# Minibinder design against bacterial dephospho-CoA kinase

Target, bacterial dephospho-CoA kinase: MVKWENYREKLEYLKKCFEEKECLSADVEVRLLLPGDEGFQLDRNVPYLLVRYYLDGDNYRERKIELFEYYLDKDIKELMSFLTALVKEFIAEVEQTEYGGG

Starting minibinder: HNRTQHEINRLRRLIEFIFSIIMMLLGWMREAMGKLERAKAAGDEEKVEEAEEEMEEIEEHLEFLMYRFMEAIDRLEEAEEEEEEEEEQ

This is the structural model for those sequences.
Amino acid sequence: MVKWENYREKLEYLKKCFEEKECLSADVEVRLLLPGDEGFQLDRNVPYLLVRYYLDGDNYRERKIELFEYYLDKDIKELMSFLTALVKEFIAEVEQTEYGGG
Amino acid sequence: HNRTQHEINRLRRLIEFIFSIIMMLLGWMREAMGKLERAKAAGDEEKVEEAEEEMEEIEEHLEFLMYRFMEAIDRLEEAEEEEEEEEEQ
């Protein structure tokens, strides 16, 4: 079994990229969490992208996108495009459920 | 004024983006199919299961994006019809 540590440099690059994407929306927070990071919530050693859409105050919807080895093996530009599309998909889903669908 | 033209341009960019992700996912699917065939030939059941899981996830994303792609095309066709009607006036 290949461990996530073999992808540490790619994961750190992705983490930095998503820190700078705060401008996706003022209501959306995106963080990449590695096993051992403060706030890591999985019961297995799989890195994940934590996406939170804040509705008000401490009220939010969240999704964890697990970064399996078969994703981490992909070209970095393709992986960024894919993850960006997943984040936008989640945002649209939340907005439809909470605001658009009534 | 060109509100309809702005919508047409927006829809074309959206269609291009969705198409690029679909093409990328089709490439990822071909890679996963290759992994599956090699794992079966090696008798590696763990790798077979991994490849099948990967293919399943890619297929779900493809289905969703294909739906979004067709929806955007329908909206573009409607916007193009509206522009033609405006020009005939």
């Amino acid at each position: 079994m290949v461990k996530w540590e073999n992808y540490r440099e790619k994961l750190e690059y992705l983490k930095k990229c998503f820190e700078e994407k705060e401008c996706l929306s003022a209501d959306v927070e995106v963080r990449l969490l590695l096993p051992g990071d403060e706030g890591f919530q999985l019961d297995r050693n799989v890195p994940y992208l934590l996406v939170r859409y804040y509705l008000d105050g401490d009220n939010y919807r969240e999704r964890k996108i697990e970064l399996f080895e078969y994703y981490l093996d992909k070209d970095i530009k393709e992986l960024m495009s894919f993850l960006t599309a997943l984040v936008k998909e989640f945002i649209a889903e939340v907005e439809q459920t909470e605001y658009g669908g009534g | 004024h060109n509100r309809t033209q702005h919508e047409i341009n927006r829809l074309r960019r959206l269609i291009e983006f969705i198409f690029s992700i679909i093409m990328m996912l089709l490439g990822w699917m071909r890679e996963a199919m290759g992994k599956l065939e090699r794992a079966k030939a090696a008798g590696d059941e763990e790798k077979v299961e991994e490849a099948e899981e990967e293919m399943e996830e890619i297929e779900e994303h493809l289905e969703f994006l294909m739906y979004r792609f067709m929806e955007a095309i329908d909206r573009l066709e409607e916007a193009e019809e509206e522009e033609e009607e405006e020009e005939e006036q």

None of these binders has been made or assayed, so every structure and effect on binding is a computed prediction.

## Binder helices 1 and 2 around target K74 and F82

Round 1 tries W28G on the starting design, which is the first template, and the mutation is expected to reduce affinity. Binder W28, in helix 1, lies against target Y71, K74, E78 and F82 and hydrogen-bonds to E78. Glycine offers neither the broad ring nor its hydrogen-bond donor, which probably explains why the variant has no reliable docked position.

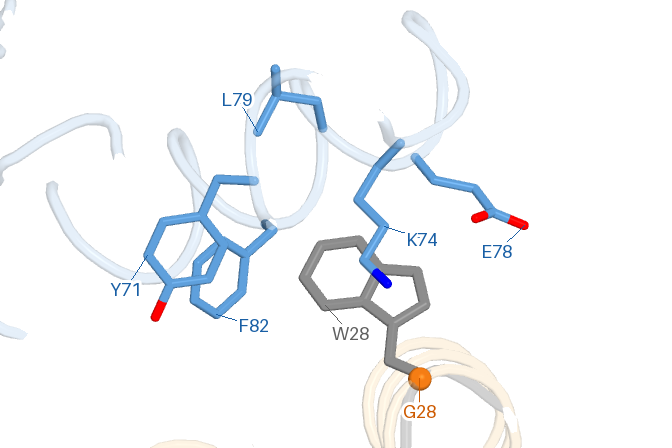
W28G overlaid on the template pose near target Y71, K74, E78 and F82, with the old side chain in gray, the new residue in orange and target residues in blue. Each close-up shows one of several predicted models, with close polar atoms joined by dashes; a bond that most other predictions lack is treated as absent in the text.

With I21L+E54Y+H61S in round 2, computed binding goes down sharply. In the template, binder I21 touches target S81, binder H61 rests on target F82 and L86, and binder E54 meets target Y70 while forming a salt bridge with K74. The variant cannot be placed with confidence. Losing the charge pair and the histidine ring may both matter, but their effects cannot be separated.

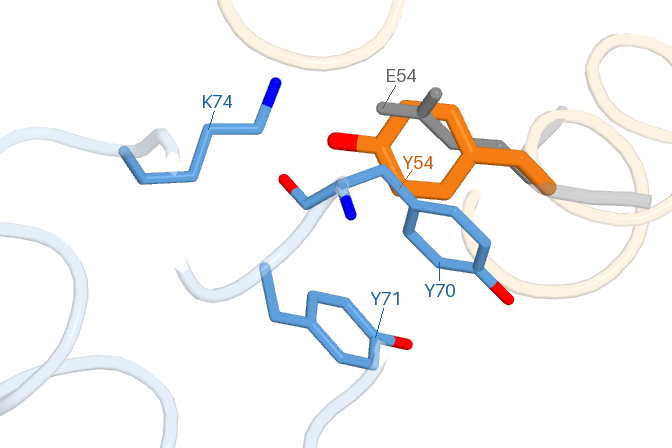
E54Y overlaid on the template pose beside target Y70, Y71 and K74.

Round 3, L25W+F64N+R68F, scores far below the template. Binder L25 contacts target F82, while in helix 2 binder F64 leans on target E89 and binder R68 grazes target A92. Tryptophan could crowd its site and asparagine gives up nonpolar surface, though no dependable complex emerges to support either idea.

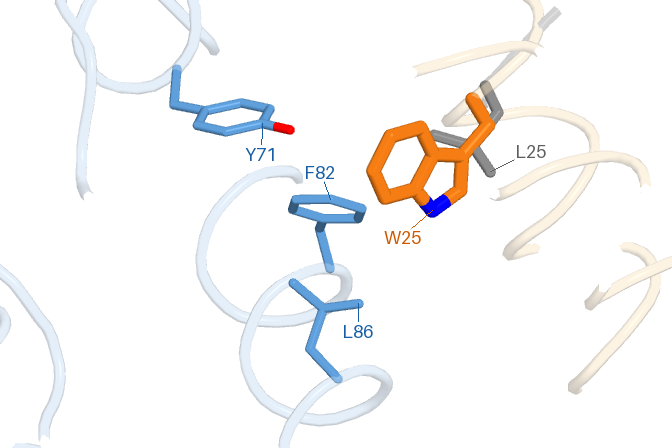
L25W overlaid on the template pose with target Y71, F82 and L86.

In round 4, K35Y is predicted to impair binding severely. Binder K35, in helix 1, sits near the equally positive target K74, so removing its charge might seem helpful. Instead the docking becomes uncertain, a result the contacts do not explain.

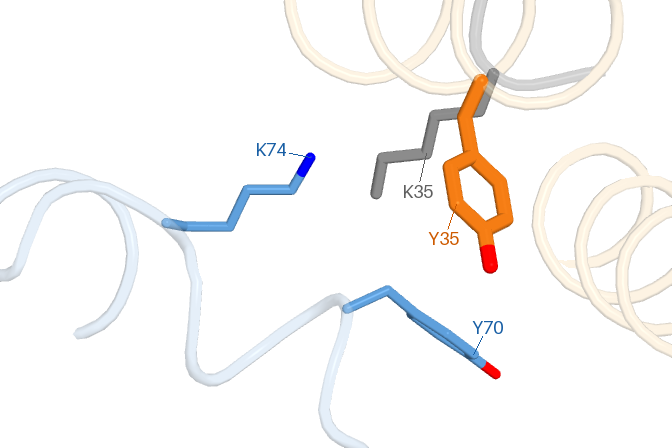
K35Y overlaid on the template pose near target Y70 and K74.

I21T+W28V+E57V, in round 5, is expected to reduce affinity greatly, and no clear binding mode remains. Valine cannot span the surface that binder W28 covers, nor keep the hydrogen bond from binder E57 to target Y71. All the new residues are also beta-branched, a shape that helices tend to disfavor.

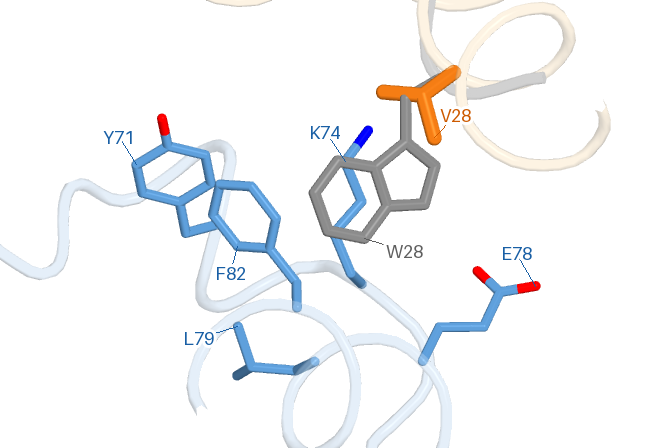
W28V overlaid on the template pose among target Y71, K74, E78 and F82.

Round 6 brings W28Q+E31Y+E57V, and computed binding goes far down. The mutations remove the tryptophan ring, the salt bridge from binder E31 to target K74, and the hydrogen bond from binder E57 to target Y71. Any of these losses could contribute to the poorly defined complex.

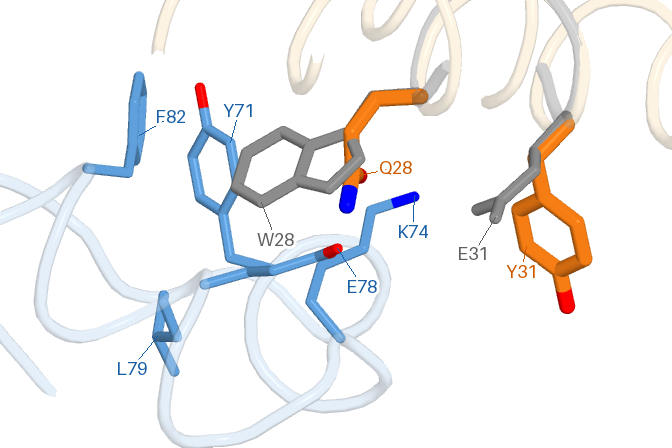
W28Q and E31Y overlaid on the template pose with target Y71, K74, E78 and F82.

The round 7 variant, M24N+W28N+E46F, scores far below the template. Binder M24 and W28 both cover target E78 and F82, and short, polar asparagines are probably poor substitutes. Binder E46 has no consistent target contact to lose. The variant's placement is again unreliable.

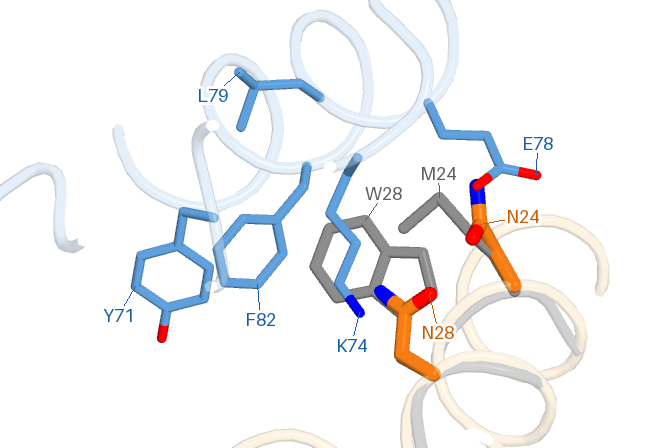
W28N and M24N overlaid on the template pose with target Y71, K74, E78 and F82.

For round 8, W28R+E57W+H61L is predicted to impair binding heavily, leaving no trustworthy pose. Arginine at binder position 28 could in principle pair with target E78, but it would also bring positive charge near target K74. Every replacement of binder W28 has fared poorly, although only round 1 isolates that position. The starting design remains the template.

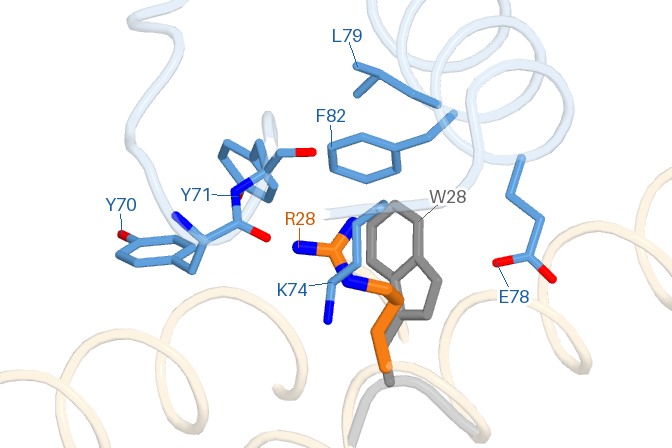
W28R overlaid on the template pose near target Y70, Y71, K74, E78 and F82.

## Binder helix 2 opposite target Y70 and Y71

Round 9 tries I58Y, which is expected to enhance affinity greatly. Binder I58 makes no lasting contact, whereas the tyrosine reaches target Y70 and Y71 and hydrogen-bonds to K74. Binder E57 also settles against both target tyrosines, and binder I21 gains target F82. A longer aromatic side chain with a polar tip appears to suit this patch of rings beside a lysine. This variant becomes the template.

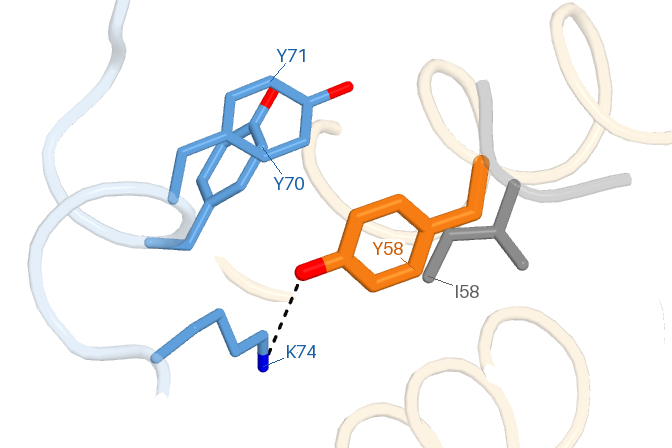
I58Y with target Y70, Y71 and K74.

With E57H in round 10, computed binding goes down. Binder E57 lies against target Y70 and Y71 and hydrogen-bonds to Y71; the histidine instead touches target F68 and bonds to Y70. Meanwhile binder I21, W28 and Y58 lose target F82, Y71 and Y70, respectively. Those losses may outweigh the new contacts, and the mutation is not kept.

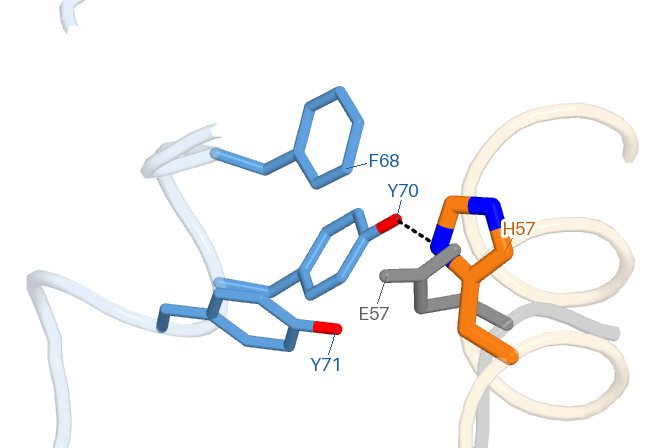
E57H with target F68, Y70 and Y71.

## Binder helix 1 along target E78 to Y99

Round 11, F17L+L25F+E54R, scores far below the template. The binder shifts, and its residue 17 moves from target A85 to K88 and E89. Binder F25 meets target Y70 and F82, while binder R54 keeps target Y70 but lacks the salt bridge to K74. Binder R10 and L11 pick up contacts around target E95, Q96 and Y99. However, binder I21 leaves target S81 and F82, and binder M24 leaves target E78, suggesting that the gains at one end come at the center's expense.

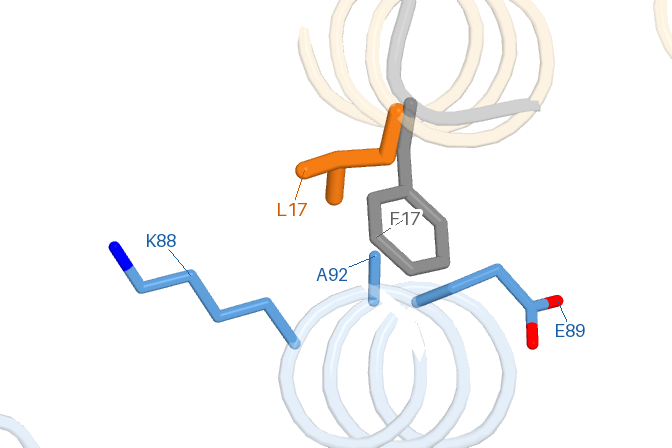
F17L near target K88, E89 and A92, with the old binder overlaid on the new pose.

In round 12, F17L+M24F+L25F is predicted to impair binding severely. In the template, binder F17 sits on target A85, binder M24 covers target E78 and F82, and binder L25 only brushes F82. Neighboring phenylalanines might crowd one another in this setting, but the modelled complex is too uncertain to tell.

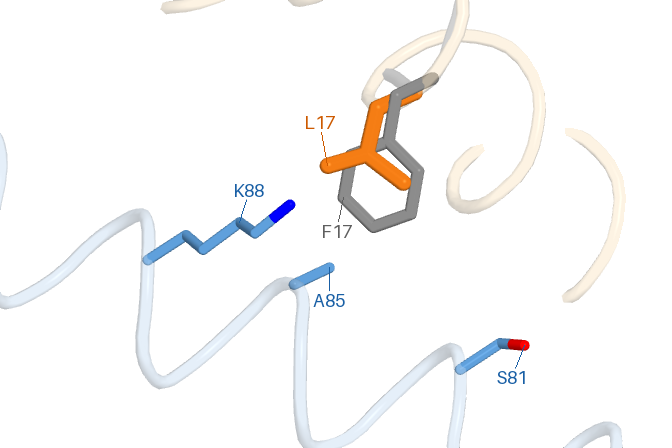
F17L overlaid on the template pose beside target S81, A85 and K88.

Round 13 combines F17L+M24F+E57H, and computed binding goes up. The pose shifts, with binder L17 against target K88 and E89. Binder F24 keeps methionine's partners and adds target S81, while binder H57 adds target F68 and retains both tyrosines and the hydrogen bond to Y71. Binder I21 trades target S81 and F82 for L86 and E89, binder L11 reaches target Q96, and binder Y58 loses target Y71.

Each of these mutations has appeared in a lower-scoring variant, so the benefit seems to depend on the combination. All three are carried into the template.

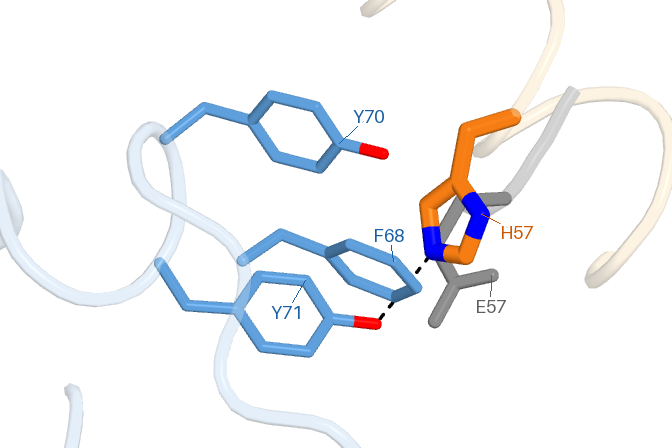
E57H, as made in round 13, with target F68, Y70 and Y71.

R13W+S20I+I21K, in round 14, is expected to reduce affinity greatly. Binder W13 replaces a like-charge approach to target K88 with packing against K88 and A92, and binder I20 loses serine's faint contact with target A85. Binder K21 forms a salt bridge with target E89 but lies among nonpolar target F82, A85 and L86. The cost of partly burying a charge is one plausible cause, and binder L11 also loses target Q96. The template is unchanged.

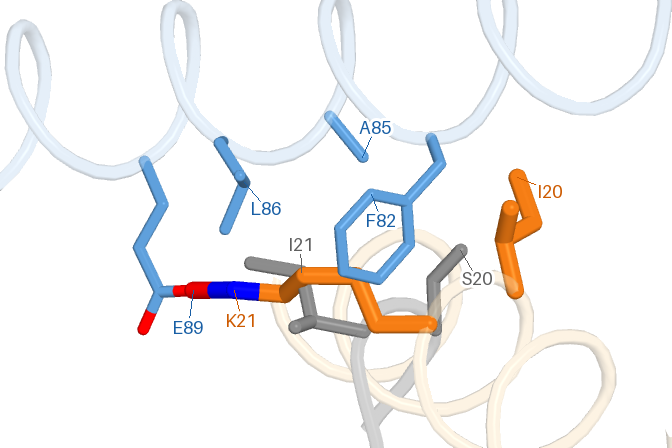
I21K and S20I with target F82, A85, L86 and E89.

Round 15 tries L11V, which scores about level with the template. Binder L11 rests on target Q96, which the shorter valine scarcely reaches, so this contact probably contributes little. Leucine stays.

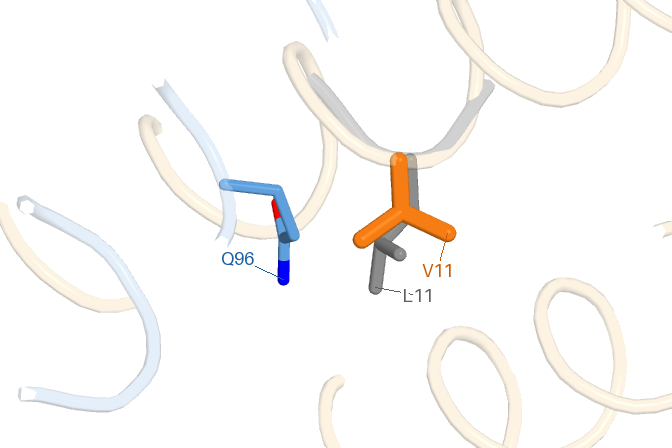
L11V beside target Q96.

## The charged patches near target D73 and K88

In round 16, E16G+L25F+E54R is predicted to improve binding. Binder R54 stays on target Y70 and exchanges glutamate's salt bridge with target K74 for bridges to E69 and D73. This acidic pair may compensate for the like charge of K74 nearby. Binder F25 adds target Y71 to leucine's contact with F82, and binder position 16 has no stable contact before or after.

Elsewhere, binder R10 gains target Q96, and binder Y58 and H61 hydrogen-bond to target K74 and Y70, respectively. Binder E31 loses its bridge to target K74, binder K35 is no longer near that lysine, and binder H57 leaves target F68. Given round 11, the value of L25F and E54R likely depends on the surrounding sequence. All three mutations enter the template.

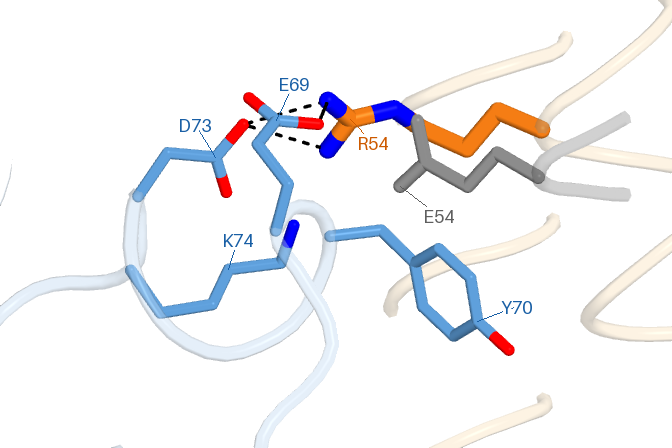
E54R with target E69, Y70, D73 and K74.

Round 17 tries the reversion L17F, and computed binding is essentially unchanged. Both side chains lie against target K88 and E89, and the ring's added contact with target A92 brings no evident benefit. The template keeps leucine.

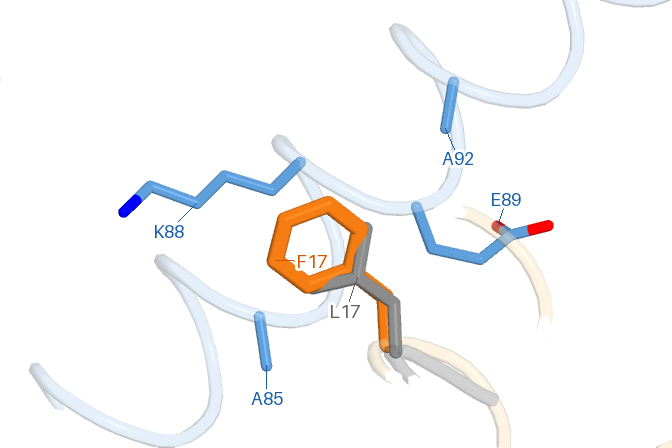
L17F with target A85, K88, E89 and A92.

## The whole interface

The best design is the round 16 template, which carries E16G+F17L+M24F+L25F+E54R+E57H+I58Y. Its predicted binding is far above that of the starting design, and its interface is modelled with confidence.

Final minibinder: HNRTQHEINRLRRLIGLIFSIIMFFLGWMREAMGKLERAKAAGDEEKVEEAEERMEHYEEHLEFLMYRFMEAIDRLEEAEEEEEEEEEQ

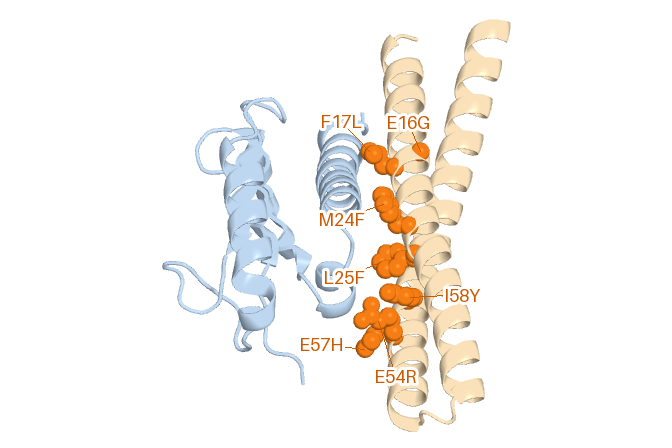
The final complex, with the target in pale blue, the binder in pale orange and side chains that differ from the start as orange spheres.

On binder helix 1, the predictions favor tryptophan at position 28, covering target Y71, K74, E78 and F82 and hydrogen-bonding to E78. Binder F24 and F25 join it around target F82, though neither is tested alone. Nonpolar binder I21, L17 and L14 continue along the target helix from A85 to E93, and binder R10 and R3 hydrogen-bond to the backbone of target Y99 and G101. Binder position 17 accepts leucine or phenylalanine, and position 11 leucine or valine.

On binder helix 2, the clearest predicted gain comes from tyrosine at position 58, against target Y70 and K74. Binder H57 and H61 also meet target Y70, while binder R54 pairs with target E69 and D73, and binder R68 with target E89 and E93. Binder H57 and R54 are favored only in particular combinations.

The predictions argue against replacing binder W28 and against tyrosine at position 35. Less directly, they discourage a charge at binder position 21 and changes that gain peripheral contacts while loosening the packing around target F82.